Scientist: The target is a HypC/HybG/HupF family hydrogenase formation chaperone from the TACK group: MCLGVPAKIVSIDKNTMIGIGDFGGVRRRIDLRLVPNVRVGEYVIVHAGAAIGKIDRREAEKTLSIWMEIMGLMGEESVRKTS

The starting minibinder is: SPEMERLEREVRRRLRGAETAEEVMRILYDAAEEALGPDSEAYRIARRKLERVARQMDDETYVLMLKYIFAHPGGMALLIAKAREEAAQ

Co-folded model of the target and the binder:
């Protein structure tokens, strides 16, 4: 499984397929060529500057929880979402 | 706590301009050191938690993931609280 960082798409330049993504309040350019049907307001998983898949909000939250679990910021037994 | 809120505001301010893994890690290490003390077990634990994920991703992804977690209220507070909790065990 490839873990990436979730981002919400803020804008898309259809000529270049470069979008602006919101990474929890930080905005960065994302290469969208692997997810050509993504729309503004949808979420993607980003790895190495490129979106590698579309996800929904629930999947974005789960991904962040996995990263926090790896860092030991949540209990391993806990299935509770990030509070 | 007002002290933690100030610390988190400073972290968010500095993170907006940070672009490299080195810059992000320095910002987060500085904040953890200020809150926990440079010679504390809790500080060493906090550093290890931040470094745990670095082995699993490239620097660019690591930078974005850390900014996502720590540019929001509560991220630093949670790191500090968990580090203190583990140091006390």
């Amino acid at each position: 499984m490839c873990l990436g960082v979730p981002a919400k798409i803020v804008s898309i330049d259809k000529n270049t397929m470069i979008g602006i993504g919101d990474f929890g309040g930080v905005r960065r350019r994302i290469d969208l060529r692997l997810v050509p049907n993504v729309r503004v307001g949808e979420y993607v998983i980003v790895h190495a500057g490129a979106a590698i898949g579309k996800i929904d909000r629930r999947e974005a939250e789960k991904t962040l929880s996995i990263w926090m679990e790896i860092m030991g910021l949540m209990g391993e037994e806990s299935v509770r979402k990030t509070s | 706590s007002p002290e933690m809120e100030r610390l988190e505001r400073e972290v968010r301010r500095r993170l907006r301009g940070a672009e490299t893994a080195e810059e992000v890690m320095r910002i987060l290490y500085d904040a953890a050191e200020e809150a926990l003390g440079p010679d504390s077990e809790a500080y060493r634990i906090a550093r290890r938690k931040l470094e745990r994920v670095a082995r699993q991703m490239d620097d660019e992804t690591y930078v974005l993931m850390l900014k996502y977690i720590f540019a929001h209220p509560g991220g630093m507070a949670l790191l500090i609280a968990k580090a203190r909790e583990e140091a006390a065990q």

Colleague: All the structures and binding changes here are computed predictions, not measurements.

Scientist: Binder Lys67 rests against the target's Val26, close to its Arg28. Does Lys67 to Ile bind more tightly than the starting design?

Colleague: Yes, predicted binding is far tighter, and the swap carries forward. Ile keeps the Val26 contact, while Arg28 now hydrogen-bonds to the backbone of binder Leu15, Arg16 and Ala18. Removing a neighboring positive charge probably lets Arg28 settle there.

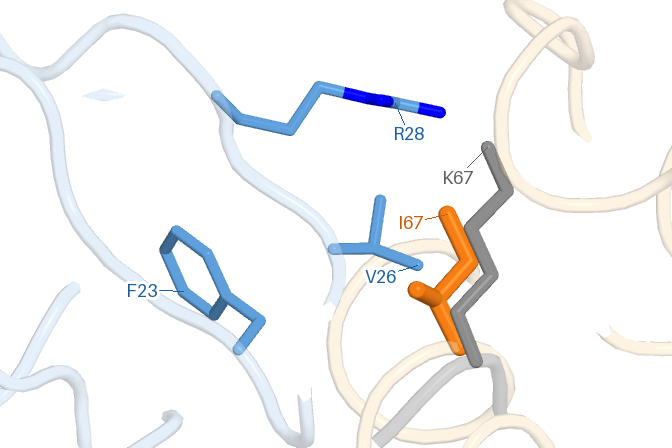
Binder Lys67 to Ile, with the old side chain gray, the new one orange, and target Phe23, Val26 and Arg28 blue. In every panel, a dashed line is a polar contact in that particular model; some don't hold up in repeat predictions, and the text doesn't count them.

Scientist: How would Ile67 to Phe, at that contact with target Val26, change engagement?

Colleague: It weakens predicted engagement, so Ile stays. Phe reaches target Arg28 as well as Val26, and its ring may crowd the site.

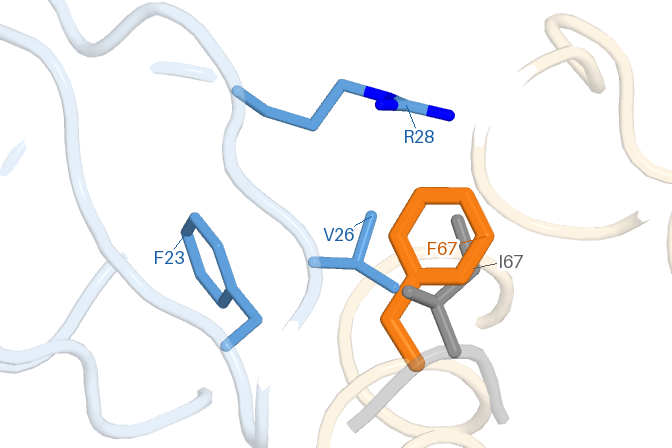
Binder Ile67 to Phe beside target Phe23, Val26 and Arg28.

Scientist: Binder Lys49 hydrogen-bonds to the backbone of target Gly72. How does binding shift, if at all, with Lys49 to Arg?

Colleague: The prediction shifts downward, so Lys stays. Arg keeps that bond, and binder Thr61 gains one to target His47, but binder Arg52 and Lys82 lose their links to target Ile70 and Leu73, respectively. The broader charged group may unsettle nearby contacts.

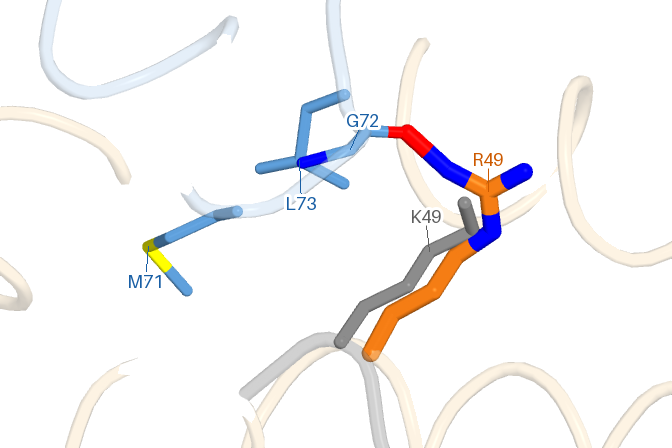
Binder Lys49 to Arg beside target Met71, Gly72 and Leu73.

Scientist: Binder Arg52 touches target Met71 and hydrogen-bonds to the backbone of target Ile70. What is predicted for Arg52 to Trp?

Colleague: Decline. Trp lies against target Ile70 and Met74 without that bond, and contacts rearrange elsewhere. Nonpolar bulk seems a poor substitute for the polar link, and Arg stays.

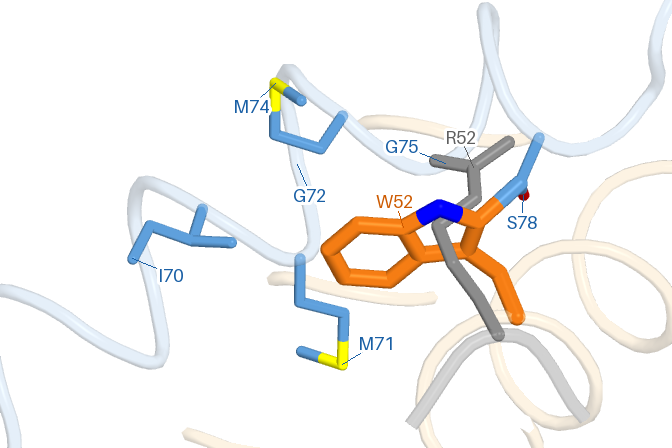
Binder Arg52 to Trp beside target Ile70, Met71 and Met74.

Scientist: Binder Thr61 hydrogen-bonds to the backbone of target Ala48. Does Thr61 to Asp bind more tightly than the best design so far?

Colleague: Yes, it is predicted to, and it carries forward. Asp keeps that bond and also touches and hydrogen-bonds to target His47. Its two carboxylate oxygens plausibly help it serve both partners.

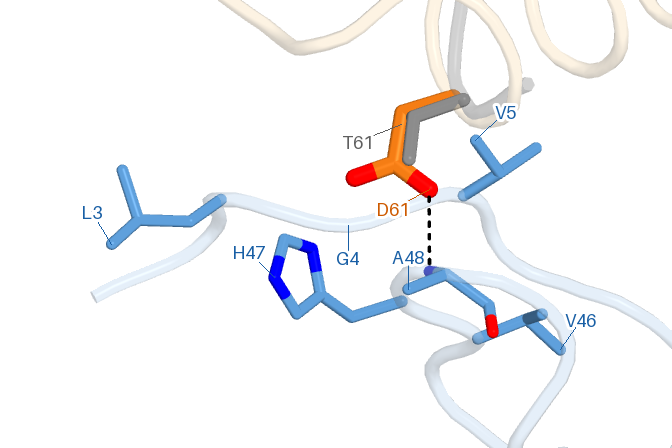
Binder Thr61 to Asp beside target Val46, His47 and Ala48.

Scientist: Ala71, in the binder's fourth helix, touches target Val26. What does Ala71 to Gly do to engagement?

Colleague: It greatly weakens modelled engagement, so Ala stays. Gly only grazes target Gly24. Losing the methyl group removes a nonpolar contact and may loosen the helix.

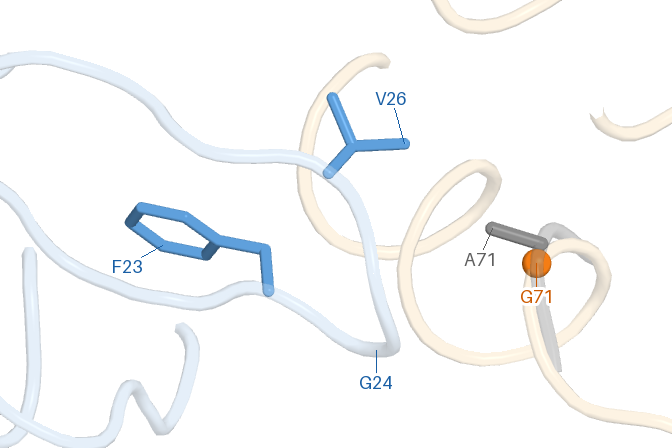
Binder Ala71 to Gly beside target Phe23, Gly24 and Val26.

Scientist: Lys82, in the binder's fifth helix, leans on target Leu73. Does binding shift with Lys82 to Ile?

Colleague: It shifts downward in the prediction, so Lys stays. Ile still meets Leu73, and contacts even appear elsewhere, so they don't explain the drop.

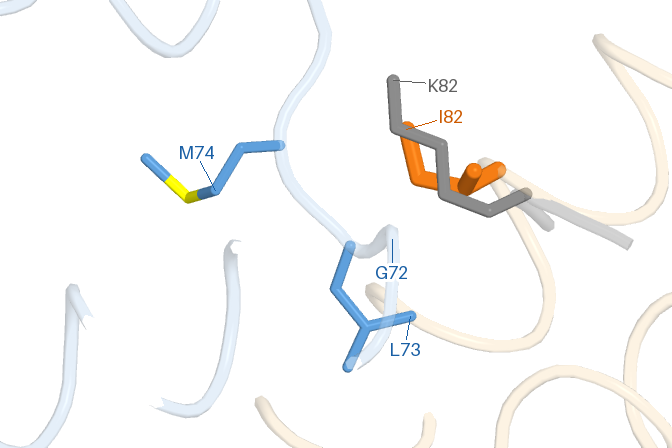
Binder Lys82 to Ile beside target Gly72, Leu73 and Met74.

Scientist: And a verdict on Lys82 to Leu, at the same contact with target Leu73?

Colleague: Decline, and a large predicted one. Leu misses Leu73 and just brushes target Gly72, while binder Ile69 leaves target Met68. Lys stays; its long, flexible chain may fit better than either branched replacement.

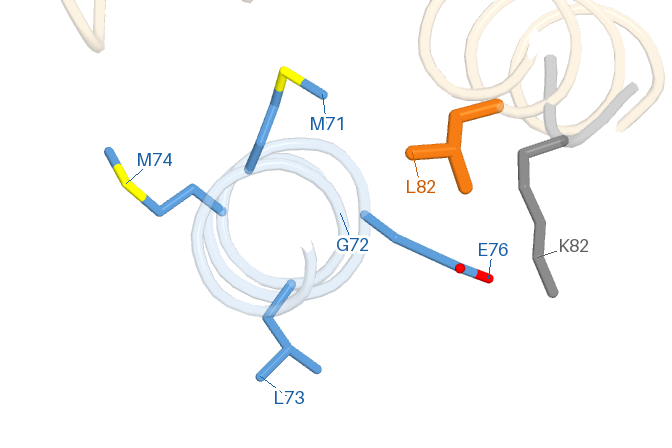
Binder Lys82 to Leu beside target Gly72, Leu73 and Met74.

Scientist: The binder's Leu64 nestles against target Val5, Phe23 and Arg28. Does Leu64 to Pro bind more tightly?

Colleague: No, predicted binding is far weaker, so Leu stays. Pro keeps Val5 and Phe23 but loses Arg28, and binder Arg16 and Glu60 lose hydrogen bonds to the target. Lacking a backbone NH, proline probably distorts the fourth helix.

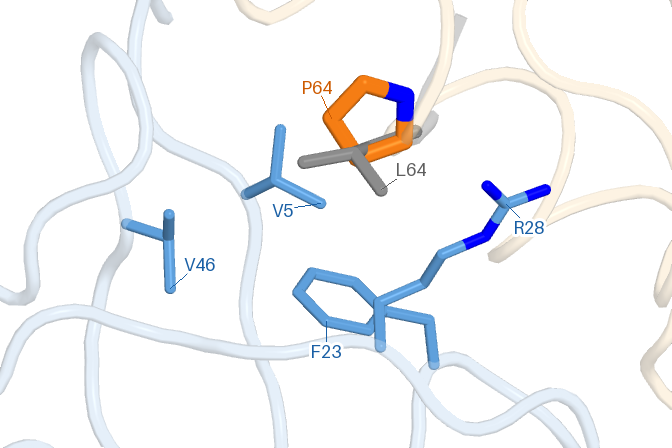
Binder Leu64 to Pro beside target Val5, Phe23 and Arg28.

Scientist: Binder Glu60 touches target Ala48 and hydrogen-bonds to the backbone of target Gly49. How would Glu60 to Asp change engagement?

Colleague: It leaves predicted engagement about the same, and Glu stays. The shorter Asp holds no consistent target contact, suggesting that those links are dispensable.

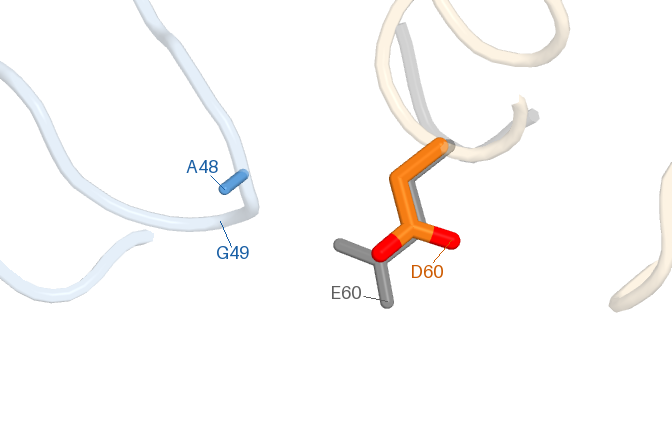
Binder Glu60 to Asp beside target Ala48 and Gly49.

Scientist: Leu15, in the binder's first helix, hydrogen-bonds through its backbone to target Arg28. Which way, if any, does Leu15 to Phe shift binding?

Colleague: Downward, by prediction, so Leu stays. Phe keeps the bond and reaches target Val26, but binder Arg16 loses its own bond to Arg28, among other rearrangements. The ring may displace the neighboring backbone.

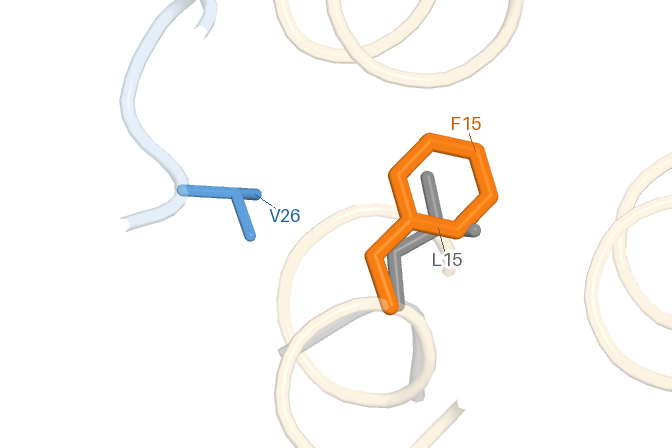
Binder Leu15 to Phe beside target Val26.

Scientist: Binder Lys49 currently touches target Met71 and bonds to the backbone of target Gly72. A verdict on Lys49 to Trp?

Colleague: Decline, predicted to be steep. Trp finds no lasting contact, the binder changes position, and its Val53 and Met57 leave target Trp67. As with Arg, a bulkier end may fit poorly here, so Lys stays.

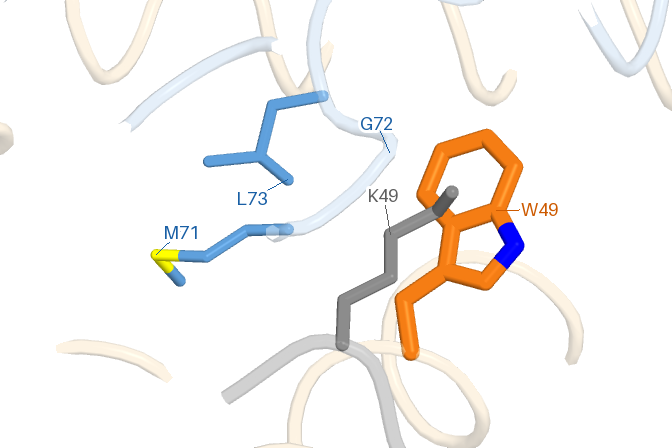
Binder Lys49 to Trp beside target Met71, Gly72 and Leu73.

Scientist: Binder Tyr68 contacts the target's Pro6, Phe23, Gly24 and Leu64. Does Tyr68 to Asp bind more tightly?

Colleague: Yes, far more tightly in the prediction, making this the best design so far. Asp still touches target Phe23 and Leu64 and hydrogen-bonds to Gly24's backbone, while binder Phe70 reaches target Leu73. A small hydrogen-bond acceptor may suit the Gly24 loop better than a large ring.

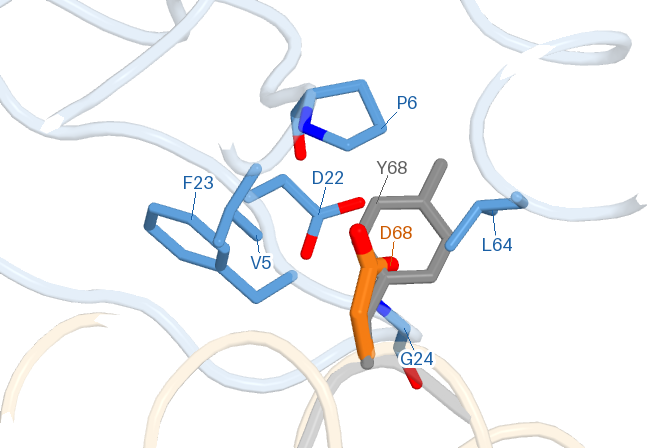
Binder Tyr68 to Asp beside target Pro6, Phe23, Gly24 and Leu64.

Scientist: Leu50, in the binder's third helix, only skims target Met71. How would Leu50 to Met affect engagement?

Colleague: It sharply weakens computed engagement, so Leu stays. Met skims the same residue, so the contacts leave this round unexplained.

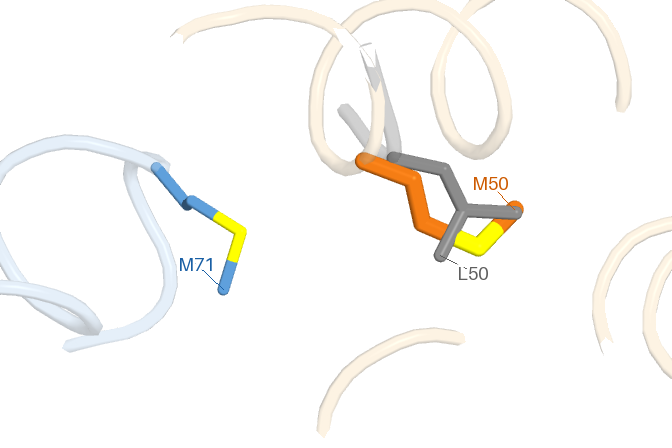
Binder Leu50 to Met beside target Met71.

Scientist: Binder Arg16 bonds through its backbone to target Arg28. How does binding shift, if at all, with Arg16 to Met?

Colleague: The prediction shifts far downward, so Arg stays. The variant cannot be placed reliably on the target, which leaves the cause uncertain.

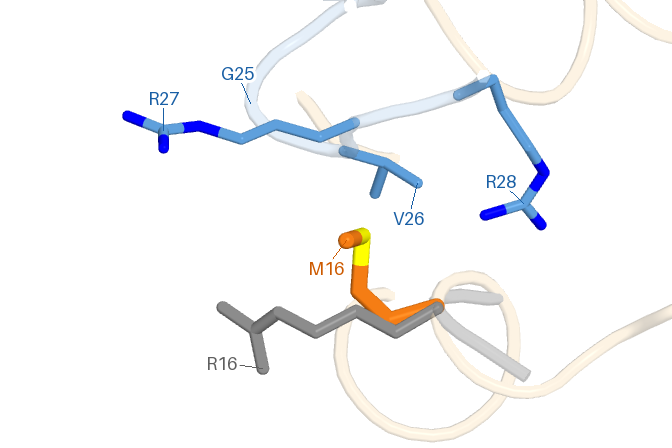
Binder Arg16 to Met, overlaid on the earlier design's pose, beside target Val26, Arg27 and Arg28.

Scientist: Binder Ile69 sits against target Met68. What is the consequence of Ile69 to His?

Colleague: Decline, a large one as modelled. His touches target Met68, Met71 and Leu73, while binder Asp68 loses target Leu64. A polar ring probably suits this greasy patch poorly, so Ile stays.

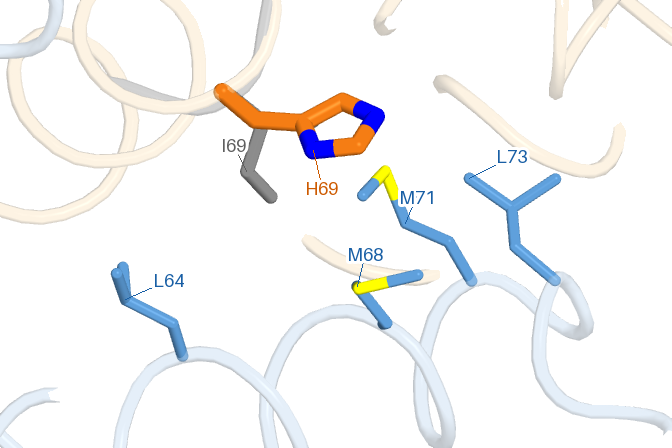
Binder Ile69 to His beside target Leu64, Met68, Met71 and Leu73.

Scientist: Back at binder Leu15, with its backbone bond to target Arg28, does Leu15 to Tyr bind more tightly?

Colleague: No, predicted binding is much weaker, so Leu stays. That bond survives, but binder Arg16 and His72 lose their backbone bonds to target Arg28 and Gly24, and binder Arg52 leaves target Met71. As with Phe, an aromatic ring seems too bulky.

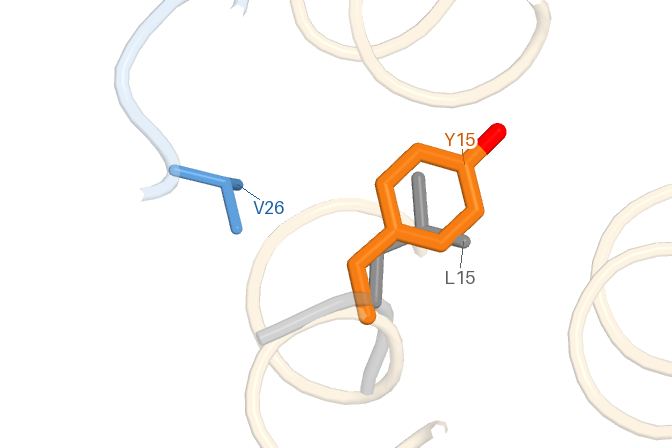
Binder Leu15 to Tyr beside target Val26.

Scientist: Binder Glu60 still meets target Ala48 and the backbone of target Gly49. How would Glu60 to Trp change engagement?

Colleague: It greatly weakens predicted engagement, so Glu stays. Trp keeps Ala48 but drops the Gly49 bond, and binder Arg52 loses its bond to target Ile70. Since Asp gives up Gly49 harmlessly, bulk or lost charge is the likelier cause.

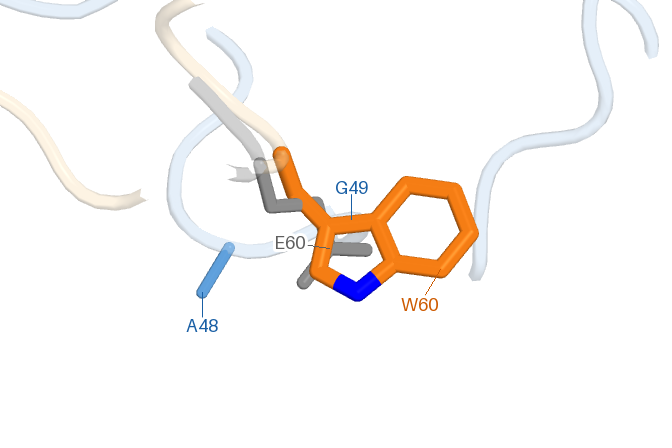
Binder Glu60 to Trp beside target Ala48 and Gly49.

Scientist: Which design is best overall?

Colleague: The one combining Lys67 to Ile, Thr61 to Asp and Tyr68 to Asp, predicted to bind far better than the start: SPEMERLEREVRRRLRGAETAEEVMRILYDAAEEALGPDSEAYRIARRKLERVARQMDDEDYVLMLIDIFAHPGGMALLIAKAREEAAQ

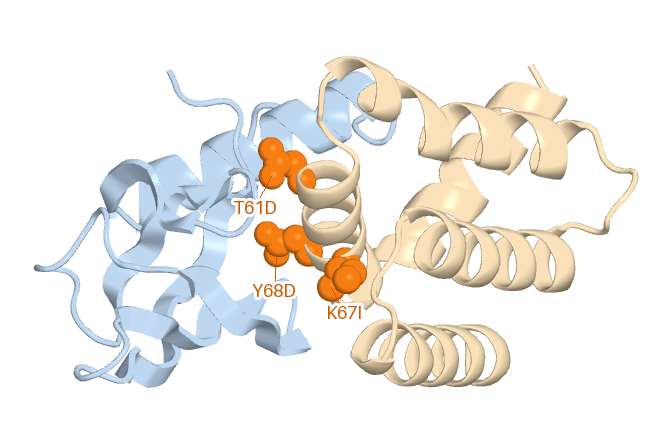
The final complex, with the target pale blue, the binder pale orange, and side chains that differ from the start as orange spheres.

Scientist: What does this target want from a binder?

Colleague: The predictions favor an interface centered on the binder's fourth helix. They prefer Asp at 61 for target His47 and Ala48, Asp at 68 for the backbone of target Gly24, and an uncharged, moderately sized Ile at 67 against target Phe23 and Val26. Nonpolar Leu64, Ile69 and Ala71 on that helix are worth keeping.

Around it, they favor binder Leu15 and Arg16 offering their backbones to target Arg28, and the long chains of binder Lys49, Arg52 and Lys82 along the target's Ile70 to Leu73 stretch. Binder Val53, Met57 and Met65 cover target Trp67, though no round tests them.

They disfavor positive charge at binder position 67, aromatic rings at 15, 49, 52, 60 and 67, His at 69, Met at 16 or 50, and the helix-weakening Pro at 64 or Gly at 71. Touching more of the target does not by itself improve predicted binding.